# Side-chain swaps in a minibinder against YtxJ

The target is the bacillithiol system redox-active protein YtxJ from Flavobacteriaceae.

Target sequence: MGLWDKLLGKEHETGREPDKPVFWKPLTERTQLDEIEAASYQQTQVIFKHSVSCGISSMAKRRFEKTAGDLADQIRFHLLVIQHHRDLSNEIATRFQVWHESPQLLVLKDGKVVTHASHWQIEGVALDTYQ

Starting binder sequence: NREKYFEEKDEKYEKNPKLFEYMMKFNYIMNEIYDDIEEYLKKKGLSDEEIFEILKKIAYIADYILAKILDIIDLLQ

Folding the sequences together gives this model.
């Protein structure tokens, strides 16, 4: 399957790839925020707010994925798709007191956001230091 | 400014499921293109920082082109 076939939609029949690596847990429900906050006392939790319509978010997510999987045994990763769950995205901002941006990475430990980064700054987060 | 432009684009097309699907497919394919470009530039000896700066510029251009393509598709429906 060549690049041009994928652009024109032909790959839907022959070269379907998973949209998300296995380590992402979809963040789709408000009750999951309670679970994430509680679990952060035992294991570092990461929330990635992703905009599917934004190329910046798409590239940032892809680059994040290249290294994040190595930490999947130590860190729990949650993916929120902003377009599908706007209310939940806004709830994260008020609950953890971090102004919303898109894309945005939030790292939670002990019930608190211990670091966050947005847009191209996501690339600079040394995630291994938060295990 | 740029963030507002892209946010307005997102809201505009989210109501049309087909246009939204095209946006997702386009961005997925662009990630493969970015990987190919990165590999090429590494072979040419550019640093990771130099490569990242180039990829950022291409991503902004790709977002602009996508918005123009979606406007055209929307007019034809």
């Amino acid at each position: 399957m060549g690049l041009w076939d994928k652009l024109l939609g032909k790959e839907h029949e022959t070269g379907r790839e998973p949209d998300k690596p296995v380590f992402w847990k979809p963040l789709t429900e408000r009750t999951q925020l309670d679970e994430i906050e509680a679990a952060s006392y035992q294991q570092t939790q990461v929330i990635f707010k992703h905009s599917v319509s934004c190329g910046i978010s798409s590239m940032a997510k892809r680059r994040f994925e290249k290294t994040a999987g190595d930490l999947a045994d130590q860190i729990r990763f949650h993916l929120l798709v902003i377009q599908h769950h706007r209310d939940l995205s806004n709830e994260i901002a008020t609950r953890f007191q971090v102004w919303h941006e898109s894309p945005q990475l939030l790292v939670l430990k002990d019930g608190k956001v211990v670091t966050h980064a947005s847009h191209w700054q996501i690339e600079g987060v040394a995630l291994d230091t938060y295990q | 400014n740029r963030e507002k432009y892209f946010e307005e684009k997102d809201e505009k097309y989210e109501k049309n499921p087909k246009l939204f699907e095209y946006m997702m497919k386009f961005n997925y394919i662009m990630n493969e293109i970015y990987d190919d470009i990165e590999e090429y530039l590494k072979k040419k000896g550019l640093s990771d920082e130099e490569i990242f700066e180039i990829l950022k510029k291409i991503a902004y251009i790709a977002d602009y082109i996508l918005a123009k393509i979606l406007d055209i598709i929307d007019l034809l429906q």

Every structure and outcome described here is a prediction from a structural model, plausible but untested by experiment.

## 1. Binder position 24

The first candidate has lysine in place of Met24, a residue of the binder's second helix that rests against target Val52. Predicted affinity increases, and this becomes the best design so far.

Lysine keeps the valine contact, but the pose shifts. Binder Glu38 gains a salt bridge to target Arg62, while binder Asp63 loses its hydrogen bond to the backbone of target Gly55. Lysine's hydrocarbon stem can cover a valine while its charged tip stays in water, though the benefit may equally come from the shift.

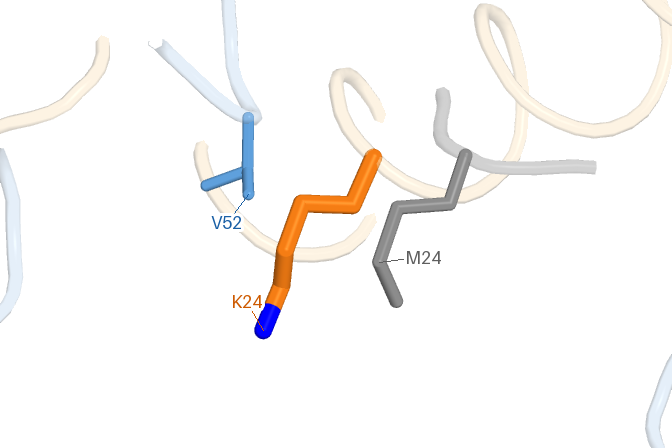
Lysine in place of Met24 beside target Val52, with the old side chain gray, the new one orange and target residues blue. Throughout, dashed lines are the polar contacts of just the one model drawn; the text counts only contacts that most of the models share.

## 2. Binder position 24

Phenylalanine is tried in place of the new Lys24, which leans on target Val52. The candidate ranks worse, so lysine stays.

The ring also reaches Val52, but binder Glu14 loses hydrogen bonds to target Ser53 and Gln83 as the first helix changes partners. With both methionine and phenylalanine behind lysine, this position seems to prefer a polar tip to a wholly nonpolar side chain.

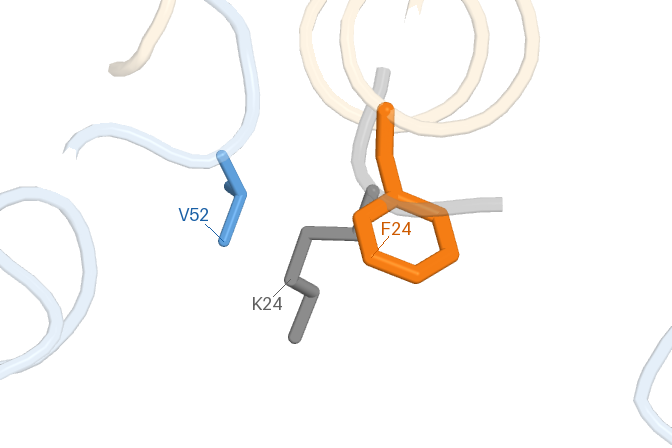
Phenylalanine in place of Lys24, with target Val52.

## 3. Binder position 49

Aspartate goes in place of Glu49, in the third helix, where glutamate has no lasting contact with the target. Predicted binding is essentially unchanged, and the swap is not kept.

Aspartate finds no steady partner either. Shortening an unengaged side chain while preserving its charge probably gives the target little to respond to.

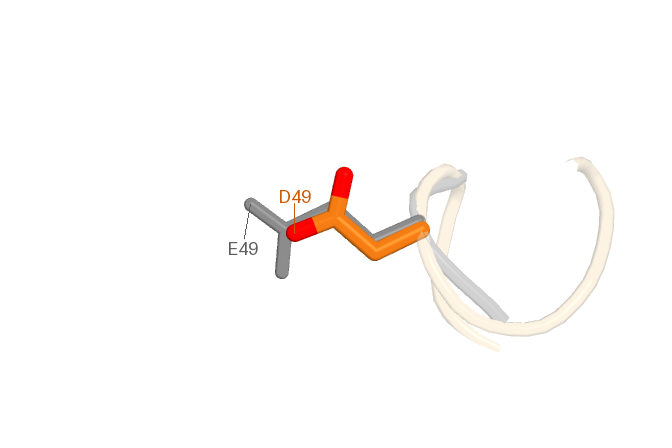
Aspartate in place of Glu49, with the old binder laid onto the new pose and no target residue near enough to draw.

## 4. Binder position 35

This candidate carries glutamate in place of Asp35, which forms a salt bridge from the second helix to target Arg62. It ranks about level with the best design so far, and aspartate remains.

The longer acid touches Arg62 without forming the bridge. Either that pairing is worth little, or new contacts elsewhere, such as a hydrogen bond from binder Glu3 to target Trp120, compensate.

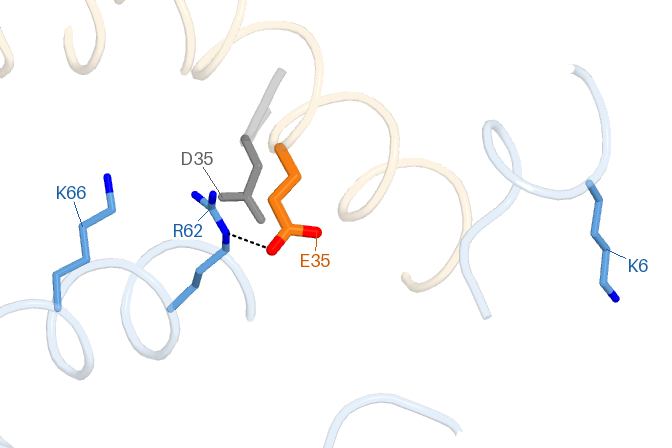
Glutamate in place of Asp35, with target Lys6, Arg62 and Lys66.

## 5. Binder position 20

The swap is tyrosine in place of Phe20, whose ring lies against target Val52, Ser53 and Gln83. The prediction hardly moves, and phenylalanine is retained.

Tyrosine covers the same residues. The shared ring apparently does the work, while the added hydroxyl finds no hydrogen-bond partner on the target.

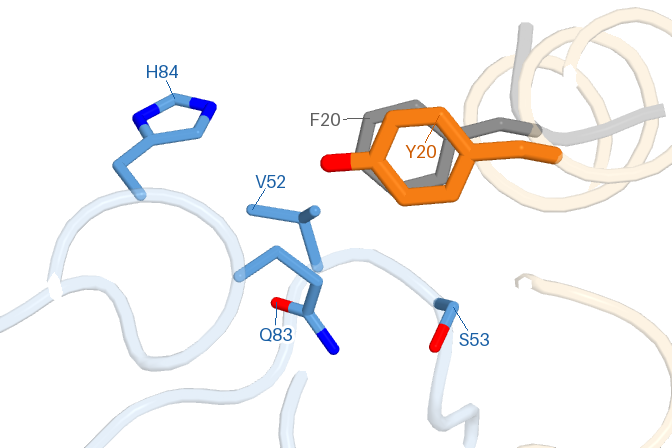
Tyrosine in place of Phe20, with target Val52, Ser53, Gln83 and His84.

## 6. Binder position 52

Leucine is put in place of Phe52, a third-helix residue that meets target Arg63, Trp120 and Glu123. The candidate comes out behind in the prediction and is set aside.

Leucine only grazes Arg63 and Glu123 and no longer reaches Trp120. Being hydrophobic is evidently not enough here: a broad aromatic ring probably spans the gap between arginine and tryptophan better than a smaller, branched chain.

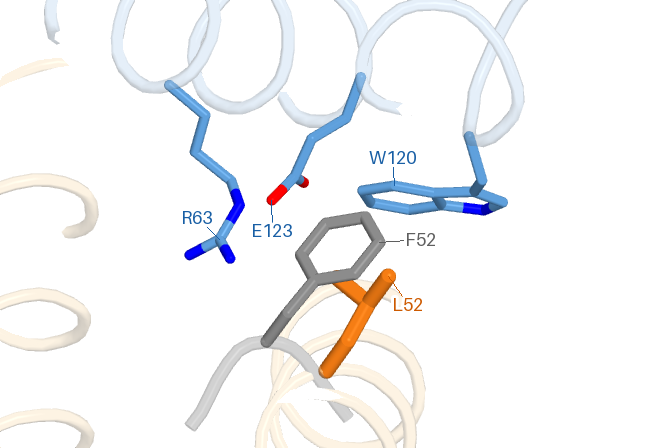
Leucine in place of Phe52, with target Arg63, Trp120 and Glu123.

## 7. Binder positions 25 and 59

Two swaps come together: arginine in place of Lys25 and leucine in place of Ala59. Lys25 sits near the like charge of target Arg16, and Ala59, in the third helix, touches target Trp120. Predicted binding is improved, and both swaps are carried forward.

Arg25 has no steady target contact, whereas Leu59 reaches target Gly55, Ile56 and Met59 as well as Trp120. Leucine may fill a nonpolar hollow that alanine leaves open, and the loss of the like-charge contact may also help. The paired change does not separate these contributions.

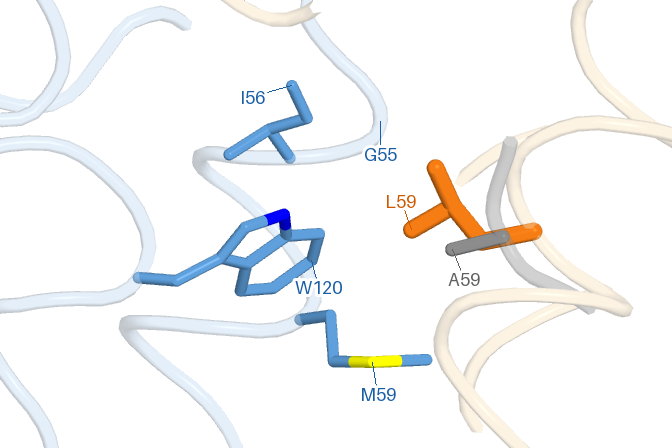
Leucine in place of Ala59, with target Gly55, Ile56, Met59 and Trp120.

## 8. Binder position 52

Here alanine stands in place of Phe52, which still contacts target Arg63, Trp120 and Glu123. Predicted affinity decreases sharply, and the ring stays.

Alanine's methyl group barely brushes Arg63. Phenylalanine, leucine and alanine thus rank in order of size, which suggests that this position contributes by the amount of target surface it covers.

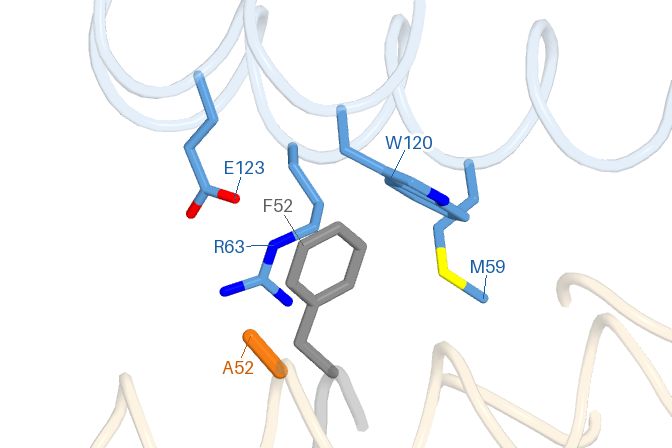
Alanine in place of Phe52, with target Met59, Arg63, Trp120 and Glu123.

## 9. Binder position 59

Lysine is introduced in place of Leu59, which nestles among target Gly55, Ile56, Met59 and Trp120. The candidate is far inferior by the score, so leucine is kept.

No reliable pose emerges, so the lysine's contacts cannot be described. A likely explanation is that binding would strip water from a charged group and bury it among nonpolar neighbors with no acid to balance it.

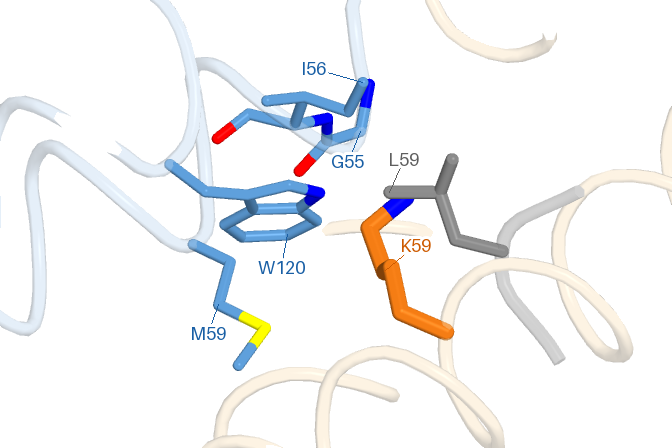
Lysine in place of Leu59, with target Gly55, Ile56, Met59 and Trp120.

## 10. Binder position 6

In the first helix, tyrosine goes in place of Phe6, which packs against target Ile56. The two designs are about even in the prediction, and the swap is dropped.

Tyrosine makes only glancing contact with Ile56, and binder Tyr28 loses its contacts with target Gly15, Arg16 and Glu17. These interactions appear to carry little weight.

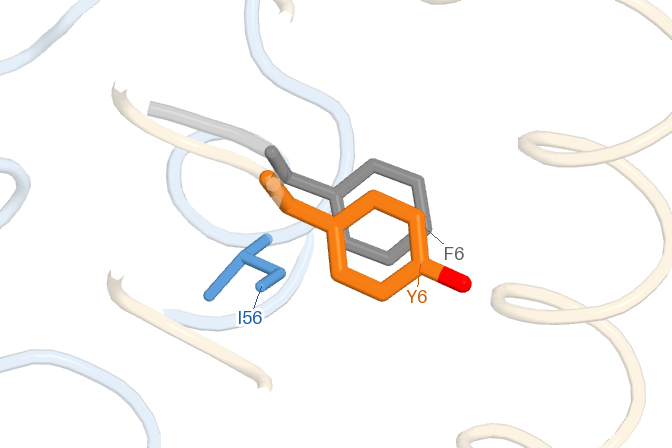
Tyrosine in place of Phe6, with target Ile56.

## 11. Binder position 32

This candidate reverses a charge, with arginine in place of Glu32, a second-helix residue without a steady target partner. It comes out ahead in the prediction and becomes the best design so far.

Arginine lies against target Lys6 and Pro18, and binder Asp10 gains hydrogen bonds to target Ser51 and Ser53. No salt bridge from the arginine accounts for the gain. Its length and flat end may simply provide packing that glutamate does not.

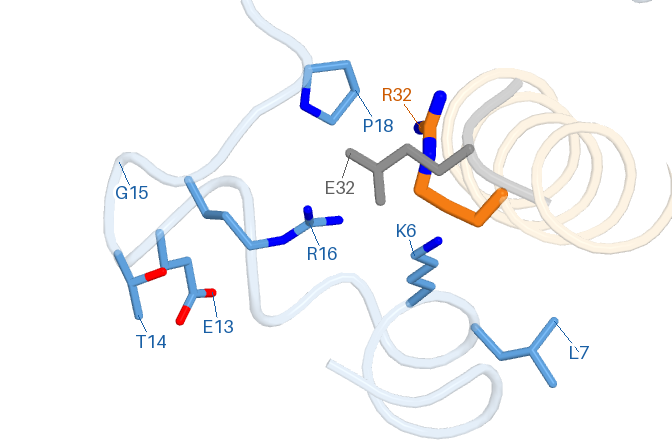
Arginine in place of Glu32, with target residues including Lys6, Leu7, Arg16 and Pro18.

## 12. Binder position 36

Glutamate is tested in place of Asp36, which touches target Leu3 and Lys6 and forms a salt bridge with the lysine. Predicted binding stays much the same, and aspartate remains.

Glutamate preserves the bridge but gives up the packing. Either acid seems adequate, perhaps because a flexible lysine can adjust to both lengths.

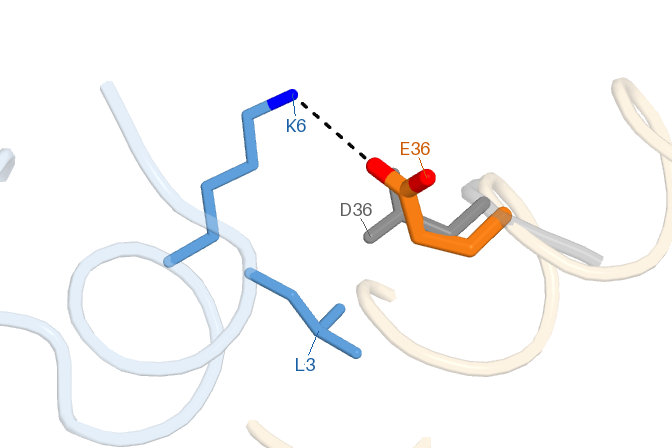
Glutamate in place of Asp36, with target Leu3 and Lys6.

## 13. Binder position 33

The swap is leucine in place of Ile33, a second-helix residue in contact with target Leu7. The ranking is virtually unchanged, so isoleucine stays.

Leucine makes no lasting target contact, and binder Asp36 stops packing against target Lys6. As with the previous candidate, some packing on the target's N-terminal helix appears dispensable.

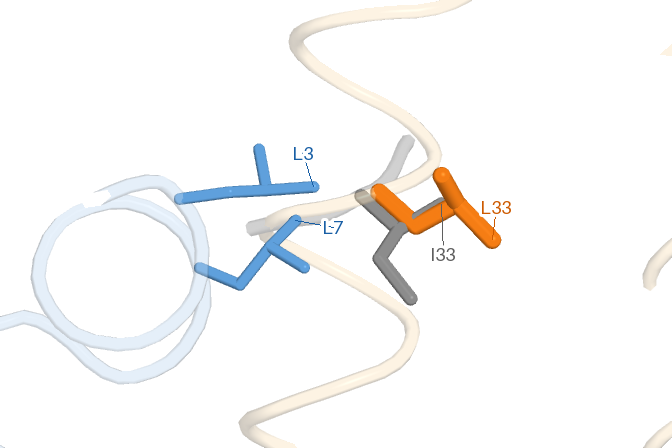
Leucine in place of Ile33, with target Leu3 and Leu7.

## 14. Binder positions 3 and 10

The first helix receives proline in place of Glu3 and tyrosine in place of Asp10. Glu3 touches target Ile56, His119 and Trp120, with a hydrogen bond to the tryptophan. Asp10 hydrogen-bonds to target Ser51 and Ser53 and packs against Ser53 and Cys54. Predicted binding is reduced, and neither swap is kept.

Proline retains only His119 and tyrosine only Cys54. Both positions lose their hydrogen bonds, a plausible cause of the decline, but this candidate cannot apportion the cost between them.

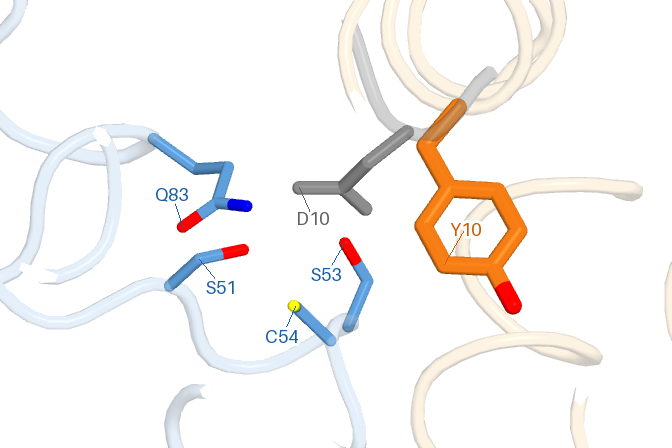
Tyrosine in place of Asp10, with target Ser51, Ser53, Cys54 and Gln83.

## 15. Binder position 7

Tyrosine goes in place of Glu7, which hydrogen-bonds to target His119 and the backbone of Ser102 while lying close to the like-charged Glu101. The candidate ranks worse, and glutamate is retained.

The ring packs widely, against target Cys54, Ile56, Ser102, Pro103 and His119, and keeps the histidine hydrogen bond. However, the backbone bond disappears, as do those from binder Asp10 to target Ser51 and Ser53. Extra packing and relief from charge repulsion apparently fail to repay the disturbed polar network.

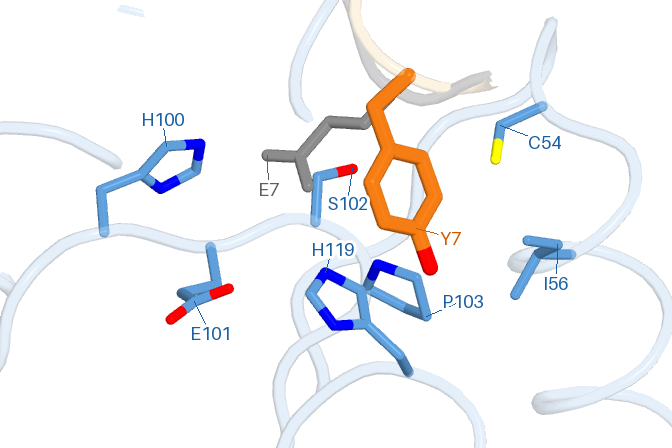
Tyrosine in place of Glu7, with target residues including Cys54, Ile56, Glu101, Ser102 and His119.

## 16. Binder position 3

Methionine is tried in place of Glu3, the residue that hydrogen-bonds to target Trp120 and touches Ile56 and His119. Predicted affinity decreases, so the swap is discarded.

Methionine keeps Ile56 and His119 but loses Trp120, and binder Phe6 slips off Ile56. Methionine has similar reach to glutamate but is a poor hydrogen-bond acceptor, which points to a role for the carboxylate. The earlier proline lacks that group too.

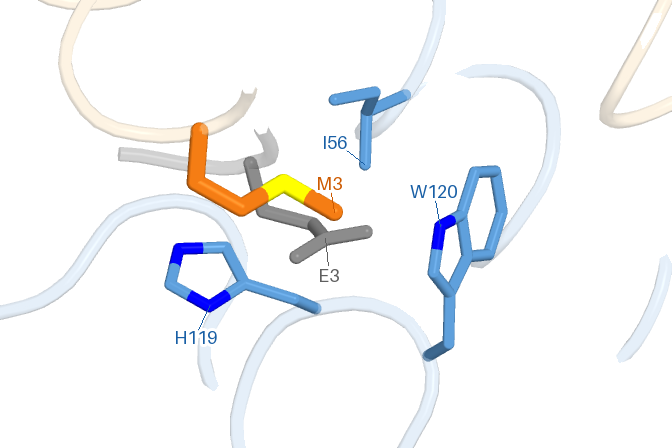
Methionine in place of Glu3, with target Ile56, His119 and Trp120.

## 17. Binder position 14

This candidate has serine in place of Glu14, which hydrogen-bonds to target Gln83 and forms a salt bridge from the first helix to target Arg86. It is superior by the score and becomes the best design so far.

Serine still touches Gln83 and makes a hydrogen bond to Arg86. Its neighbors on the binder also engage: Asp10 hydrogen-bonds to Gln83, Glu11 forms a salt bridge with Arg86, and Lys15 packs against that arginine. A smaller side chain probably leaves room for several residues to share these partners.

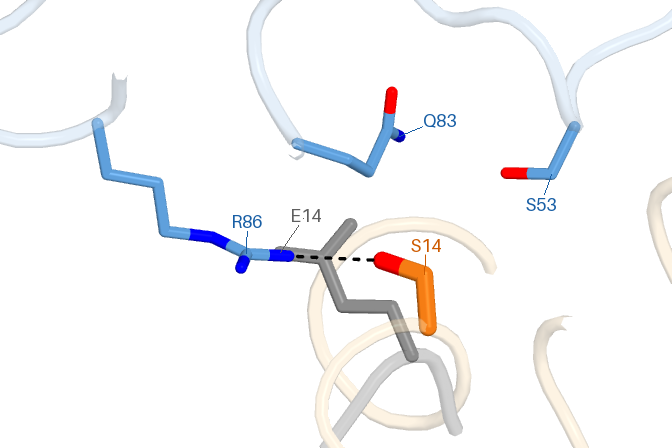
Serine in place of Glu14, with target Ser53, Gln83 and Arg86.

## 18. Binder position 31

Histidine is put in place of Asn31, which hydrogen-bonds from the second helix to target Ser58. There is no clear change in predicted binding, and asparagine stays.

Histidine packs against target Gly55 and Ser58 and hydrogen-bonds to the backbone of Gly55 and Met59. One set of polar contacts seems to be exchanged for another of similar value.

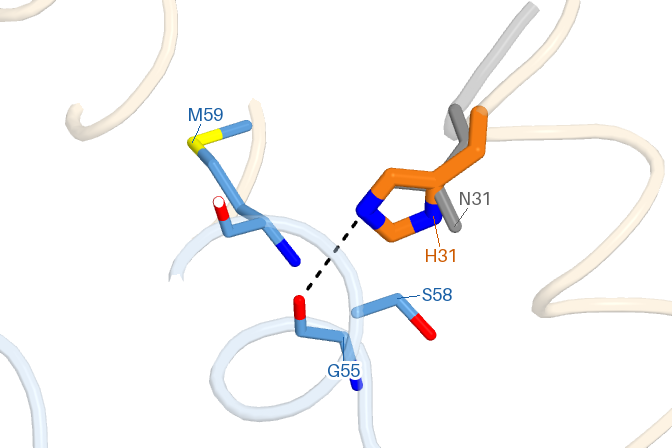
Histidine in place of Asn31, with target Gly55, Ser58 and Met59.

## 19. Binder positions 15 and 55

This candidate combines arginine in place of Lys15 with methionine in place of Leu55. Lys15 rests on target Arg86, and Leu55, in the third helix, on target Met59. The pair ranks about the same as the best design so far and is not adopted.

Each new residue keeps its predecessor's partner, although Arg15 brings its positive charge close to Arg86. Both conservative swaps may be neutral, or small effects may cancel.

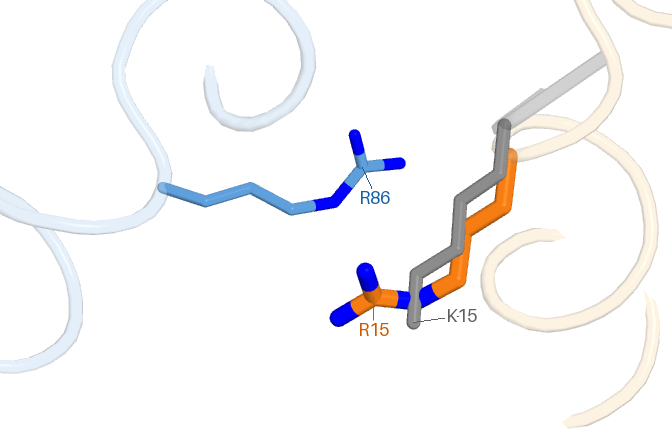
Arginine in place of Lys15, with target Arg86.

## The resulting design

The best design overall is candidate 17, which carries Ser14, Lys24, Arg25, Arg32 and Leu59. It ranks far better than the starting binder, and its interface is predicted with confidence.

Final binder sequence: NREKYFEEKDEKYSKNPKLFEYMKRFNYIMNRIYDDIEEYLKKKGLSDEEIFEILKKILYIADYILAKILDIIDLLQ

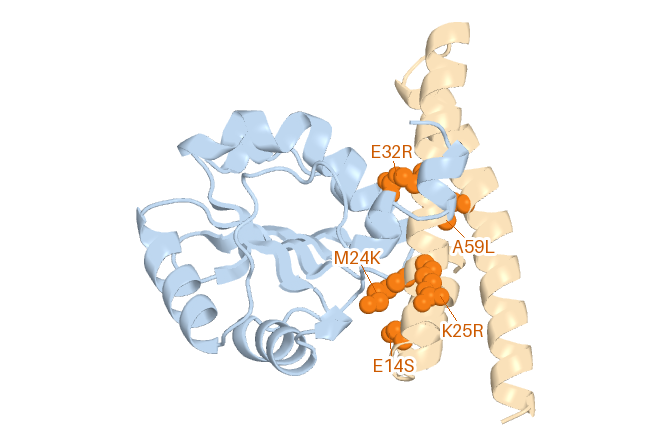
The whole final complex, with the target pale blue, the binder pale orange and side chains that differ from the start shown as orange spheres.

## What this target wants from a binder

The predictions favor nonpolar bulk on the binder's third helix, facing the patch formed by target Gly55, Ile56, Met59 and Trp120. Binder position 52 does best with an aromatic ring spanning target Arg63 and Trp120, and position 59 is well served by leucine. Cutting the former down to alanine and placing lysine at the latter bring the largest predicted losses.

On the first helix, the predictions favor polar side chains. Binder Glu3 hydrogen-bonds to target Trp120, Glu7 to Ser102 and His119, and Asp10 to Ser51, Ser53 and Gln83, although Asp10 is never tested alone. Trading these acids for nonpolar or aromatic residues is disfavored, even where packing increases. At binder position 14, a small serine is preferred to glutamate, apparently letting its neighbors reach target Gln83 and Arg86.

On the second helix, the favored choices are lysine at position 24, beside target Val52, and arginine at position 32, beside target Lys6. Either phenylalanine or tyrosine serves at position 20, and either asparagine or histidine at position 31. Conservative swaps at binder positions 6, 33, 35, 36 and 49 make little predicted difference, so these offer more freedom than the nonpolar core and the first helix's hydrogen bonds.